An aspartate on a short helix of the target, an 8-oxo-dGTP diphosphatase from Actinomycetes, marks the polar edge of an otherwise largely hydrophobic site. The binder facing it is a 115-residue nanobody.

Target sequence: MEIEVVGAVIVRDGLVLCAQRGPGGEDGGRWEFPGGKVEPGESPRSALAREIQEELGCGVEVGAAVTTTRHQAARVIVLTTYWCRLTSGAPLPEEHAAIRWLPADQLDELDWAPADLPAVALVAAQAARISAGMRPLGEIS

Starting nanobody: QVQLQESGGGLVQAGGSLRLSCAVSGITLSDYWMYWYRQAPGKQRELVAIITARGKPFYADSAKGRFTISRDNTKNTVYLQMDNLKPEDTAVYYCNALSAVGRYWGQGTQVTVSS

The predicted pose of the binder on its target:
Amino acid sequence: MEIEVVGAVIVRDGLVLCAQRGPGGEDGGRWEFPGGKVEPGESPRSALAREIQEELGCGVEVGAAVTTTRHQAARVIVLTTYWCRLTSGAPLPEEHAAIRWLPADQLDELDWAPADLPAVALVAAQAARISAGMRPLGEIS
Amino acid sequence: QVQLQESGGGLVQAGGSLRLSCAVSGITLSDYWMYWYRQAPGKQRELVAIITARGKPFYADSAKGRFTISRDNTKNTVYLQMDNLKPEDTAVYYCNALSAVGRYWGQGTQVTVSS
Repeated sequence: MEIEVVGAVIVRDGLVLCAQRGPGGEDGGRWEFPGGKVEPGESPRSALAREIQEELGCGVEVGAAVTTTRHQAARVIVLTTYWCRLTSGAPLPEEHAAIRWLPADQLDELDWAPADLPAVALVAAQAARISAGMRPLGEIS
Repeated sequence: QVQLQESGGGLVQAGGSLRLSCAVSGITLSDYWMYWYRQAPGKQRELVAIITARGKPFYADSAKGRFTISRDNTKNTVYLQMDNLKPEDTAVYYCNALSAVGRYWGQGTQVTVSS
């Protein structure tokens, strides 16, 4: 049985929001793109906006998908990450240990959760476009 | 044009080691994130390791502690050292470079680990 999970690549002023997981668990203390599970009857995009509001206290516009990956854990996790931009508020680490805004070509400064690595790589590949304020290219297969 | 050529695969007994090479032309390694992926028959392709443009490695859980990604910028070559190999490591291994406009894939090299 698969679990559908969404994550947000939030871009503001040429920088990418990175969130540190709290202690404990398999990937405690590692960095991720924030998000959560899609609930029954909920669209992935609505779930992502809800999770970002709950976890960071801000509103986002959910754009194109970055990538969809499968990760074997206790159950199969199907993670779709989306390009996002802030529409209201400023992120606060209400549920994360920390947050950081980084240029996309500096994402390798952080110790990322393994499930996020495919998305991290795609985001880093678009560093020049992100720093220039250009729209990111769509999902790369 | 960008070309990636994997080599170094083969048949090895469990517990053994192999070193894969990915010879790259058409790009400069220090400008790209480079990857090793693998695909076993009937399975989806999975990430094994990354080496970033600045040379920092990242590993999937299945590879951590047993595999080492590295590169030699003067030879424009990426390596995957695989130690303590297990039958579940049997797969075609692909190197890959990612640009803003797409991915470049090699043709793959077969690794077979017998018990």

All structures and outcomes here are computed, and none comes from an experiment. Residues are numbered sequentially along each chain, without an antibody numbering scheme.

That aspartate is D108. At the start, the binder's W33, T52, R54, K56 and F58 gather around it, while Y35, L47, I50 and L98 meet a nonpolar helix running from the target's L117 to A125. Every change is made in the binder, on the working design, meaning the best one so far.

The first design carries K56R in CDR2. The lysine rests against the target's D108 and hydrogen-bonds to its backbone. Seemingly, the variant's predicted affinity is about the same as that of the working design. The arginine hydrogen-bonds to the backbone of both D108 and E109 but no longer rests on D108, so one long, positive side chain appears to serve as well as the other. K56 stays.

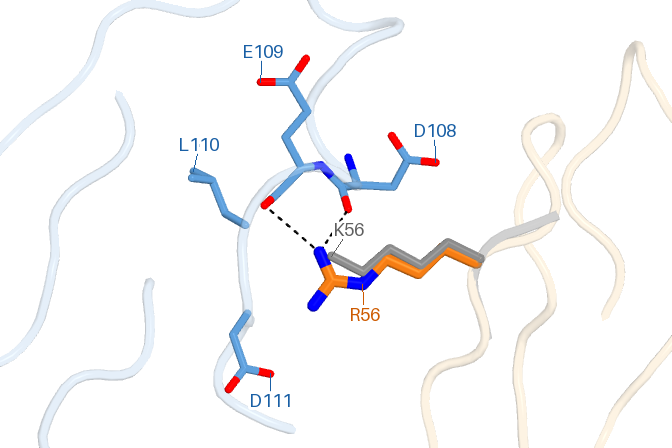
K56R near the target's D108, E109, L110 and D111, with the old side chain in gray, the new one in orange and target residues in blue. Each close-up shows one of several predicted models, with close polar atoms joined by dashes; the text counts only contacts that most of the models share.

L98Y alters a CDR3 leucine that touches the target's A121, L122, A125 and I140. Predicted binding after this change is worse than that of the working design. The tyrosine keeps L122, A125 and I140 but loses A121. A flat, rigid ring probably follows this helix surface less closely than a branched aliphatic side chain, and L98 is retained.

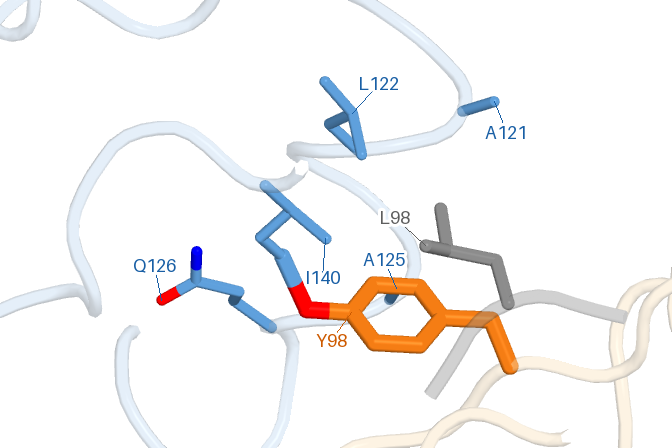
L98Y beside the target's A121, L122, A125, Q126 and I140.

L29S and F58H come together. L29 in CDR1 has no lasting contact with the target, whereas F58 in CDR2 lies against D108, W112 and L117. Owing to this pair, the modelled complex weakens greatly, and the binder cannot be placed with confidence. Histidine may be too polar for the spot, or serine may unsettle CDR1; the two effects cannot be separated. Both changes are dropped.

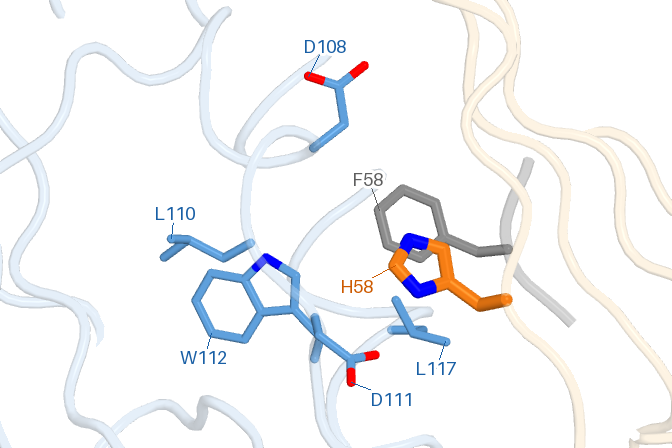
F58H with the target's D108, L110, D111, W112 and L117.

Another design combines Y35W in CDR1 with T52S in CDR2. Y35 touches the target's A121, and T52 sits against D108 and hydrogen-bonds to it. The predicted binding outlook is positive. W35 reaches P118 as well as A121, and S52 keeps the threonine's interactions with D108. Wider nonpolar coverage is a plausible reason, although neither change is tested alone here. Both enter the working design.

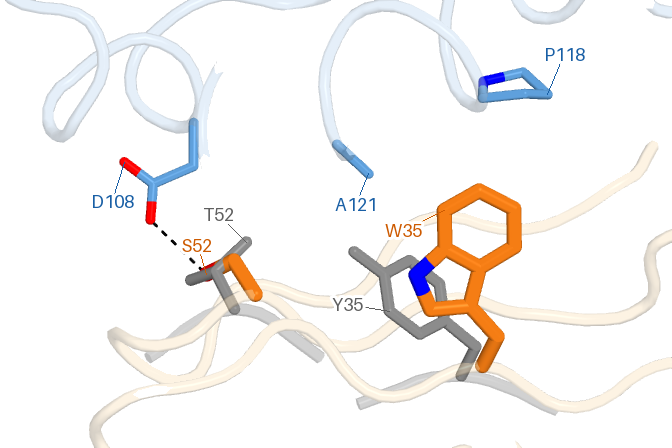
Y35W and T52S with the target's D108, P118 and A121.

S99T and G102D both fall in CDR3, where S99 grazes the target's A125 and I140, and G102 only brushes I140. With these changes, the binder is expected to hold the target much as before. The new residues make the same faint contacts, which suggests that both positions are too peripheral for an added methyl group or charge to count. Neither is kept.

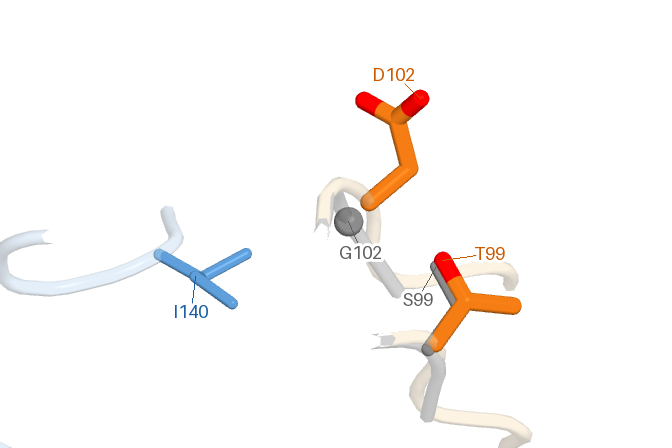
S99T and G102D near the target's I140.

W35F puts a smaller ring in place of the tryptophan lying on the target's P118 and A121. The variant's engagement with the target likely intensifies, according to the prediction. F35 touches only A121, so added contact does not explain the gain. A compact ring without a polar group may simply sit more comfortably against this hydrophobic helix. F35 is carried forward.

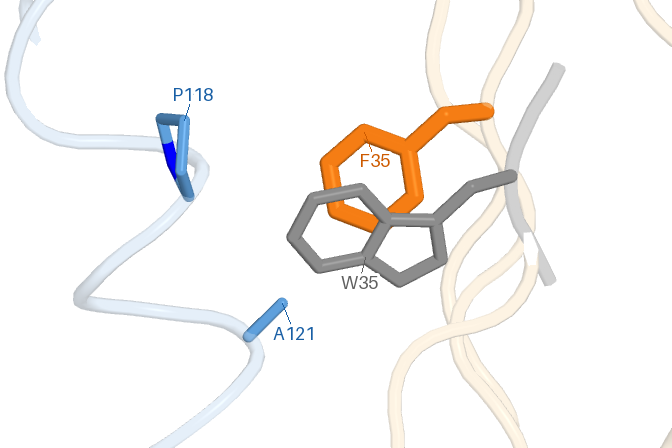
W35F facing the target's P118 and A121.

S99N returns to the CDR3 serine, which now just skims the target's A125. The variant's computed affinity seems unchanged from that of the working design. Asparagine lightly touches A125 and I140 without forming a hydrogen bond. As with threonine, a small polar side chain at this edge appears to matter little, and S99 remains.

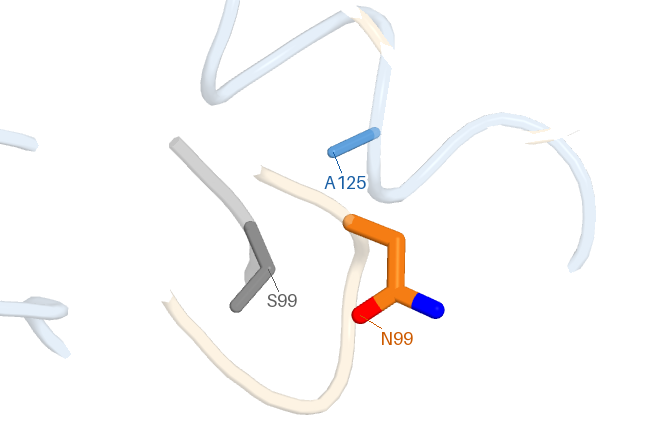
S99N next to the target's A125.

S52N is paired with L98G. The serine nestles against the target's D108 and hydrogen-bonds to it, while the leucine covers A121 and L122. Binding after these changes is predicted to be far worse than that of the working design, and no reliable placement of the binder emerges. Glycine removes a hydrophobic side chain and may loosen CDR3, while asparagine could crowd D108. Either could be responsible, and both are discarded.

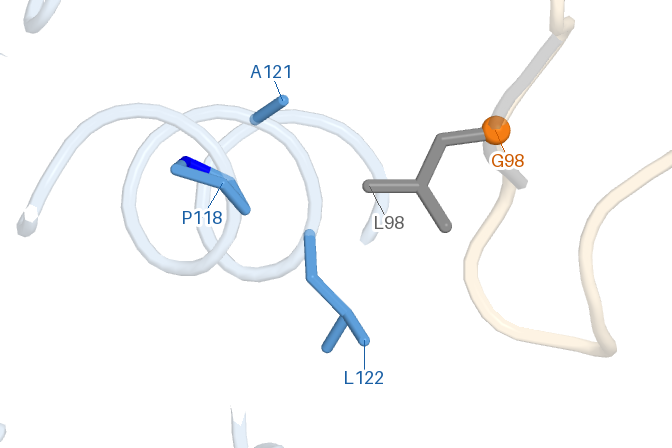
L98G with the target's P118, A121 and L122, the variant overlaid on the earlier design's pose.

I50T shortens a CDR2 side chain that presses on the target's L117. Owing to this change, the complex is predicted to strengthen. The threonine makes only slight contact with L117, but the binder's F35 now reaches that leucine. The smaller residue may leave room for the ring to settle against the helix, which would make the benefit indirect. T50 joins the working design.

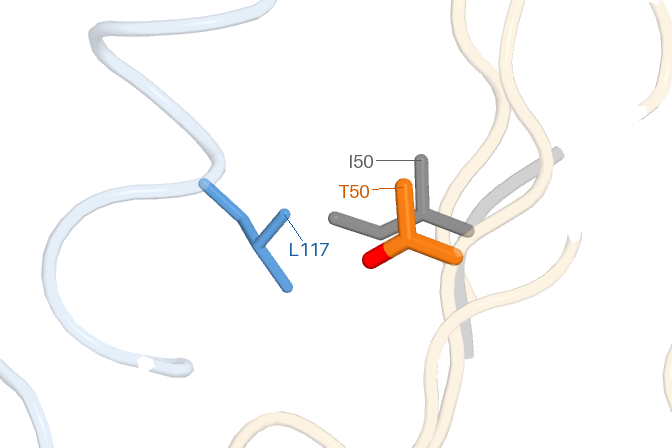
I50T beside the target's L117.

F35Y adds a hydroxyl to the ring that now spans the target's L117, P118 and A121, restoring the starting residue. The computed outlook for binding is strongly negative. Y35 holds on to A121 alone. The hydroxyl probably has no suitable partner in this nonpolar space and shifts the ring, consistent with phenylalanine also outdoing the bulkier tryptophan. F35 stays.

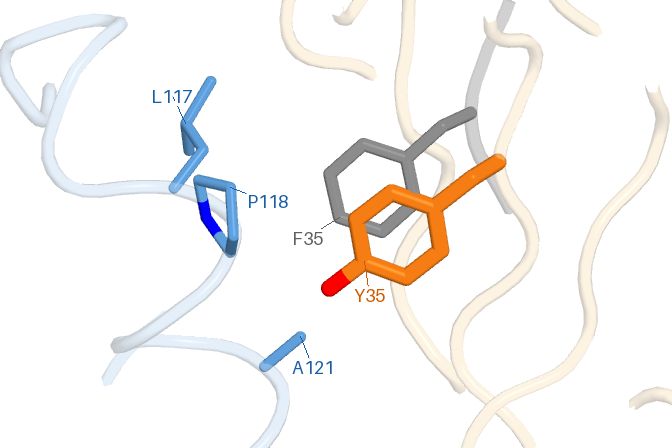
F35Y against the target's L117, P118 and A121.

R54K exchanges one positive residue for another in CDR2. The arginine leans on the target's D108 and forms salt bridges with D108 and E109. With lysine, the modelled binder may well bind just as before. K54 keeps the D108 salt bridge, loses E109 and hydrogen-bonds to the backbone of D105; elsewhere, the binder's Q44 meets the target's V76. Charge seems more important here than exact shape. R54 is retained.

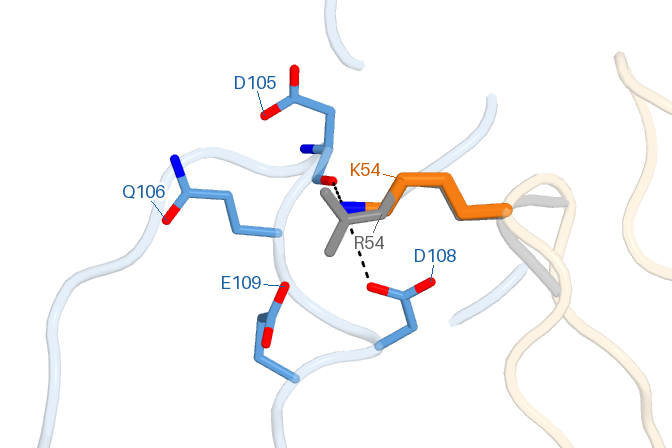
R54K among the target's D105, Q106, D108 and E109.

W33D replaces the CDR1 tryptophan that stretches across the target's D108, V120, A121 and A124. The variant's predicted engagement fades sharply, leaving its position on the target uncertain. Aspartate removes a broad ring from the helix face and would bring a negative charge close to D108, and both effects probably contribute. The working design keeps W33.

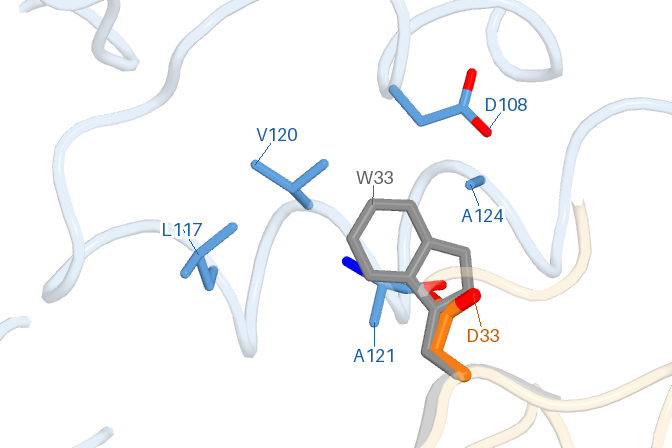
W33D with the target's D108, L117, V120, A121 and A124, the variant overlaid on the earlier design's pose.

F58I swaps the ring lying against the target's D108 and L117 for a branched side chain. The variant's affinity appears, in the prediction, level with that of the working design. I58 keeps L117 but gives up D108. The binder's R54 stops leaning on D108 and hydrogen-bonds to the backbone of D105, its Y59 backbone hydrogen-bonds to the target's R30, and its K64 forms a salt bridge with D111. These gains may offset the losses, and a hydrophobic contact with L117 seems not to require a ring. F58 stays.

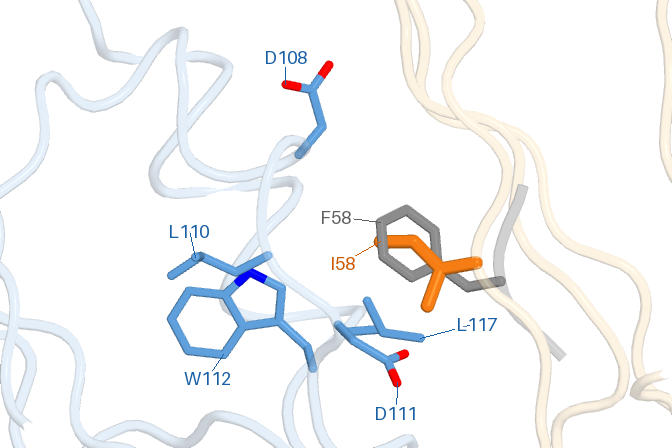
F58I near the target's D108, L110, D111, W112 and L117.

R54E reverses the charge of the arginine that forms salt bridges with the target's D108 and E109. Computed binding after this change is far worse than that of the working design. E54 finds no lasting contact with the target, most likely because the acidic pair repels it. Together with the tolerated lysine, this points to a need for positive charge. The change is dropped.

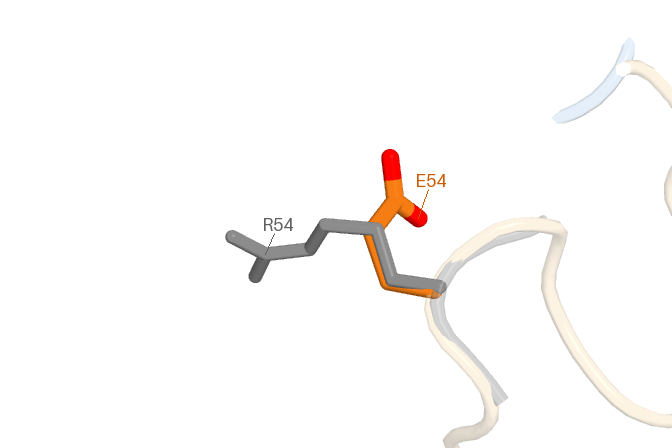
R54E, with the old binder overlaid on the new pose and no target residue close enough to be drawn.

A100W enlarges a CDR3 alanine whose only partner is the target's Q126. Owing to the tryptophan, the modelled complex grows stronger. W100 keeps Q126, extends to V66, W83, L122, L137 and G138, and hydrogen-bonds to the backbone of L122. The binder's R54 no longer leans on D108, though its salt bridges persist. The indole apparently fills a mostly hydrophobic recess between helix, strands and C-terminal loop that alanine cannot reach. W100 is adopted.

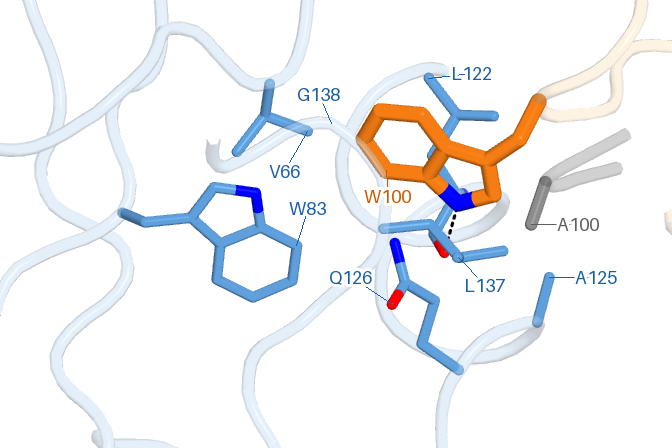
A100W amid the target's V66, W83, L122, A125, Q126, L137 and G138.

T50L and W100H are made together. T50 skims the target's L117, and W100 occupies the recess around V66, W83 and L122. The predicted outlook for binding is markedly negative. H100 only brushes A125, L137 and I140, with no hydrogen bond to L122. L50 and the binder's L47 contact L117, but F35 loses L117 and P118, and L98 loses P118. The binder's Q44 also meets the target's R70, and its D61 nears the like-charged E26. An emptied recess and crowding near F35 are both plausible causes, and neither is isolated. Both changes are discarded.

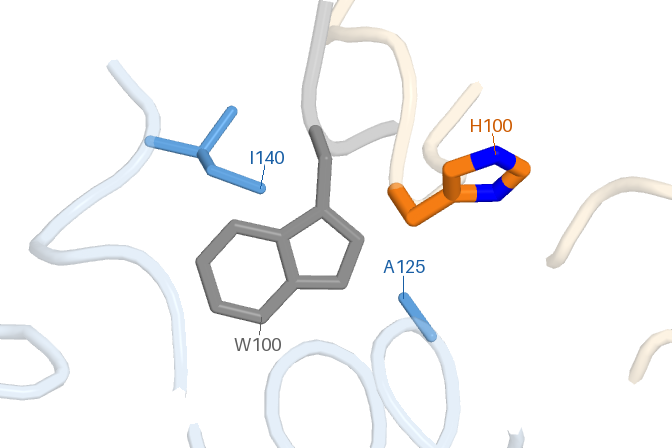
W100H near the target's A125 and I140, with the old binder overlaid on the new pose.

The best design overall carries Y35F, I50T, T52S and A100W. It is predicted to bind far better than the starting nanobody, with a confidently modelled interface.

Final nanobody: QVQLQESGGGLVQAGGSLRLSCAVSGITLSDYWMFWYRQAPGKQRELVATISARGKPFYADSAKGRFTISRDNTKNTVYLQMDNLKPEDTAVYYCNALSWVGRYWGQGTQVTVSS

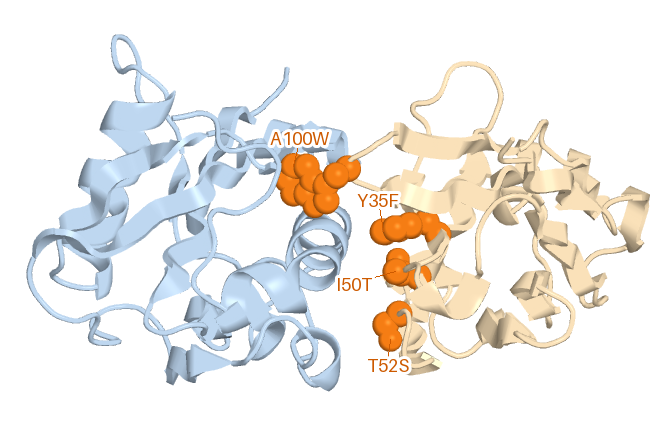
The whole final complex, with the target in pale blue, the binder in pale orange and side chains that differ from the start as orange spheres.

The predictions favor a binder that covers the target's hydrophobic helix with well-fitted nonpolar side chains. W33 spans D108, V120, A121 and A124, phenylalanine suits position 35 over L117, P118 and A121, and L98 lies on P118 and L122. Threonine at 50 seems to give F35 room, while either phenylalanine or isoleucine serves at 58. Tryptophan at 100 extends the interface to the target's V66 and W83.

At the acidic edge, the predictions favor arginine or lysine at binder positions 54 and 56, with a small hydroxyl-bearing residue at 52 to hydrogen-bond to D108. Positions 99 and 102 tolerate the polar replacements tried. The choices to avoid are acidic residues at 33 or 54, tyrosine at 35 or 98, and the pairs L29S with F58H, S52N with L98G, and T50L with W100H, whose individual effects remain unresolved.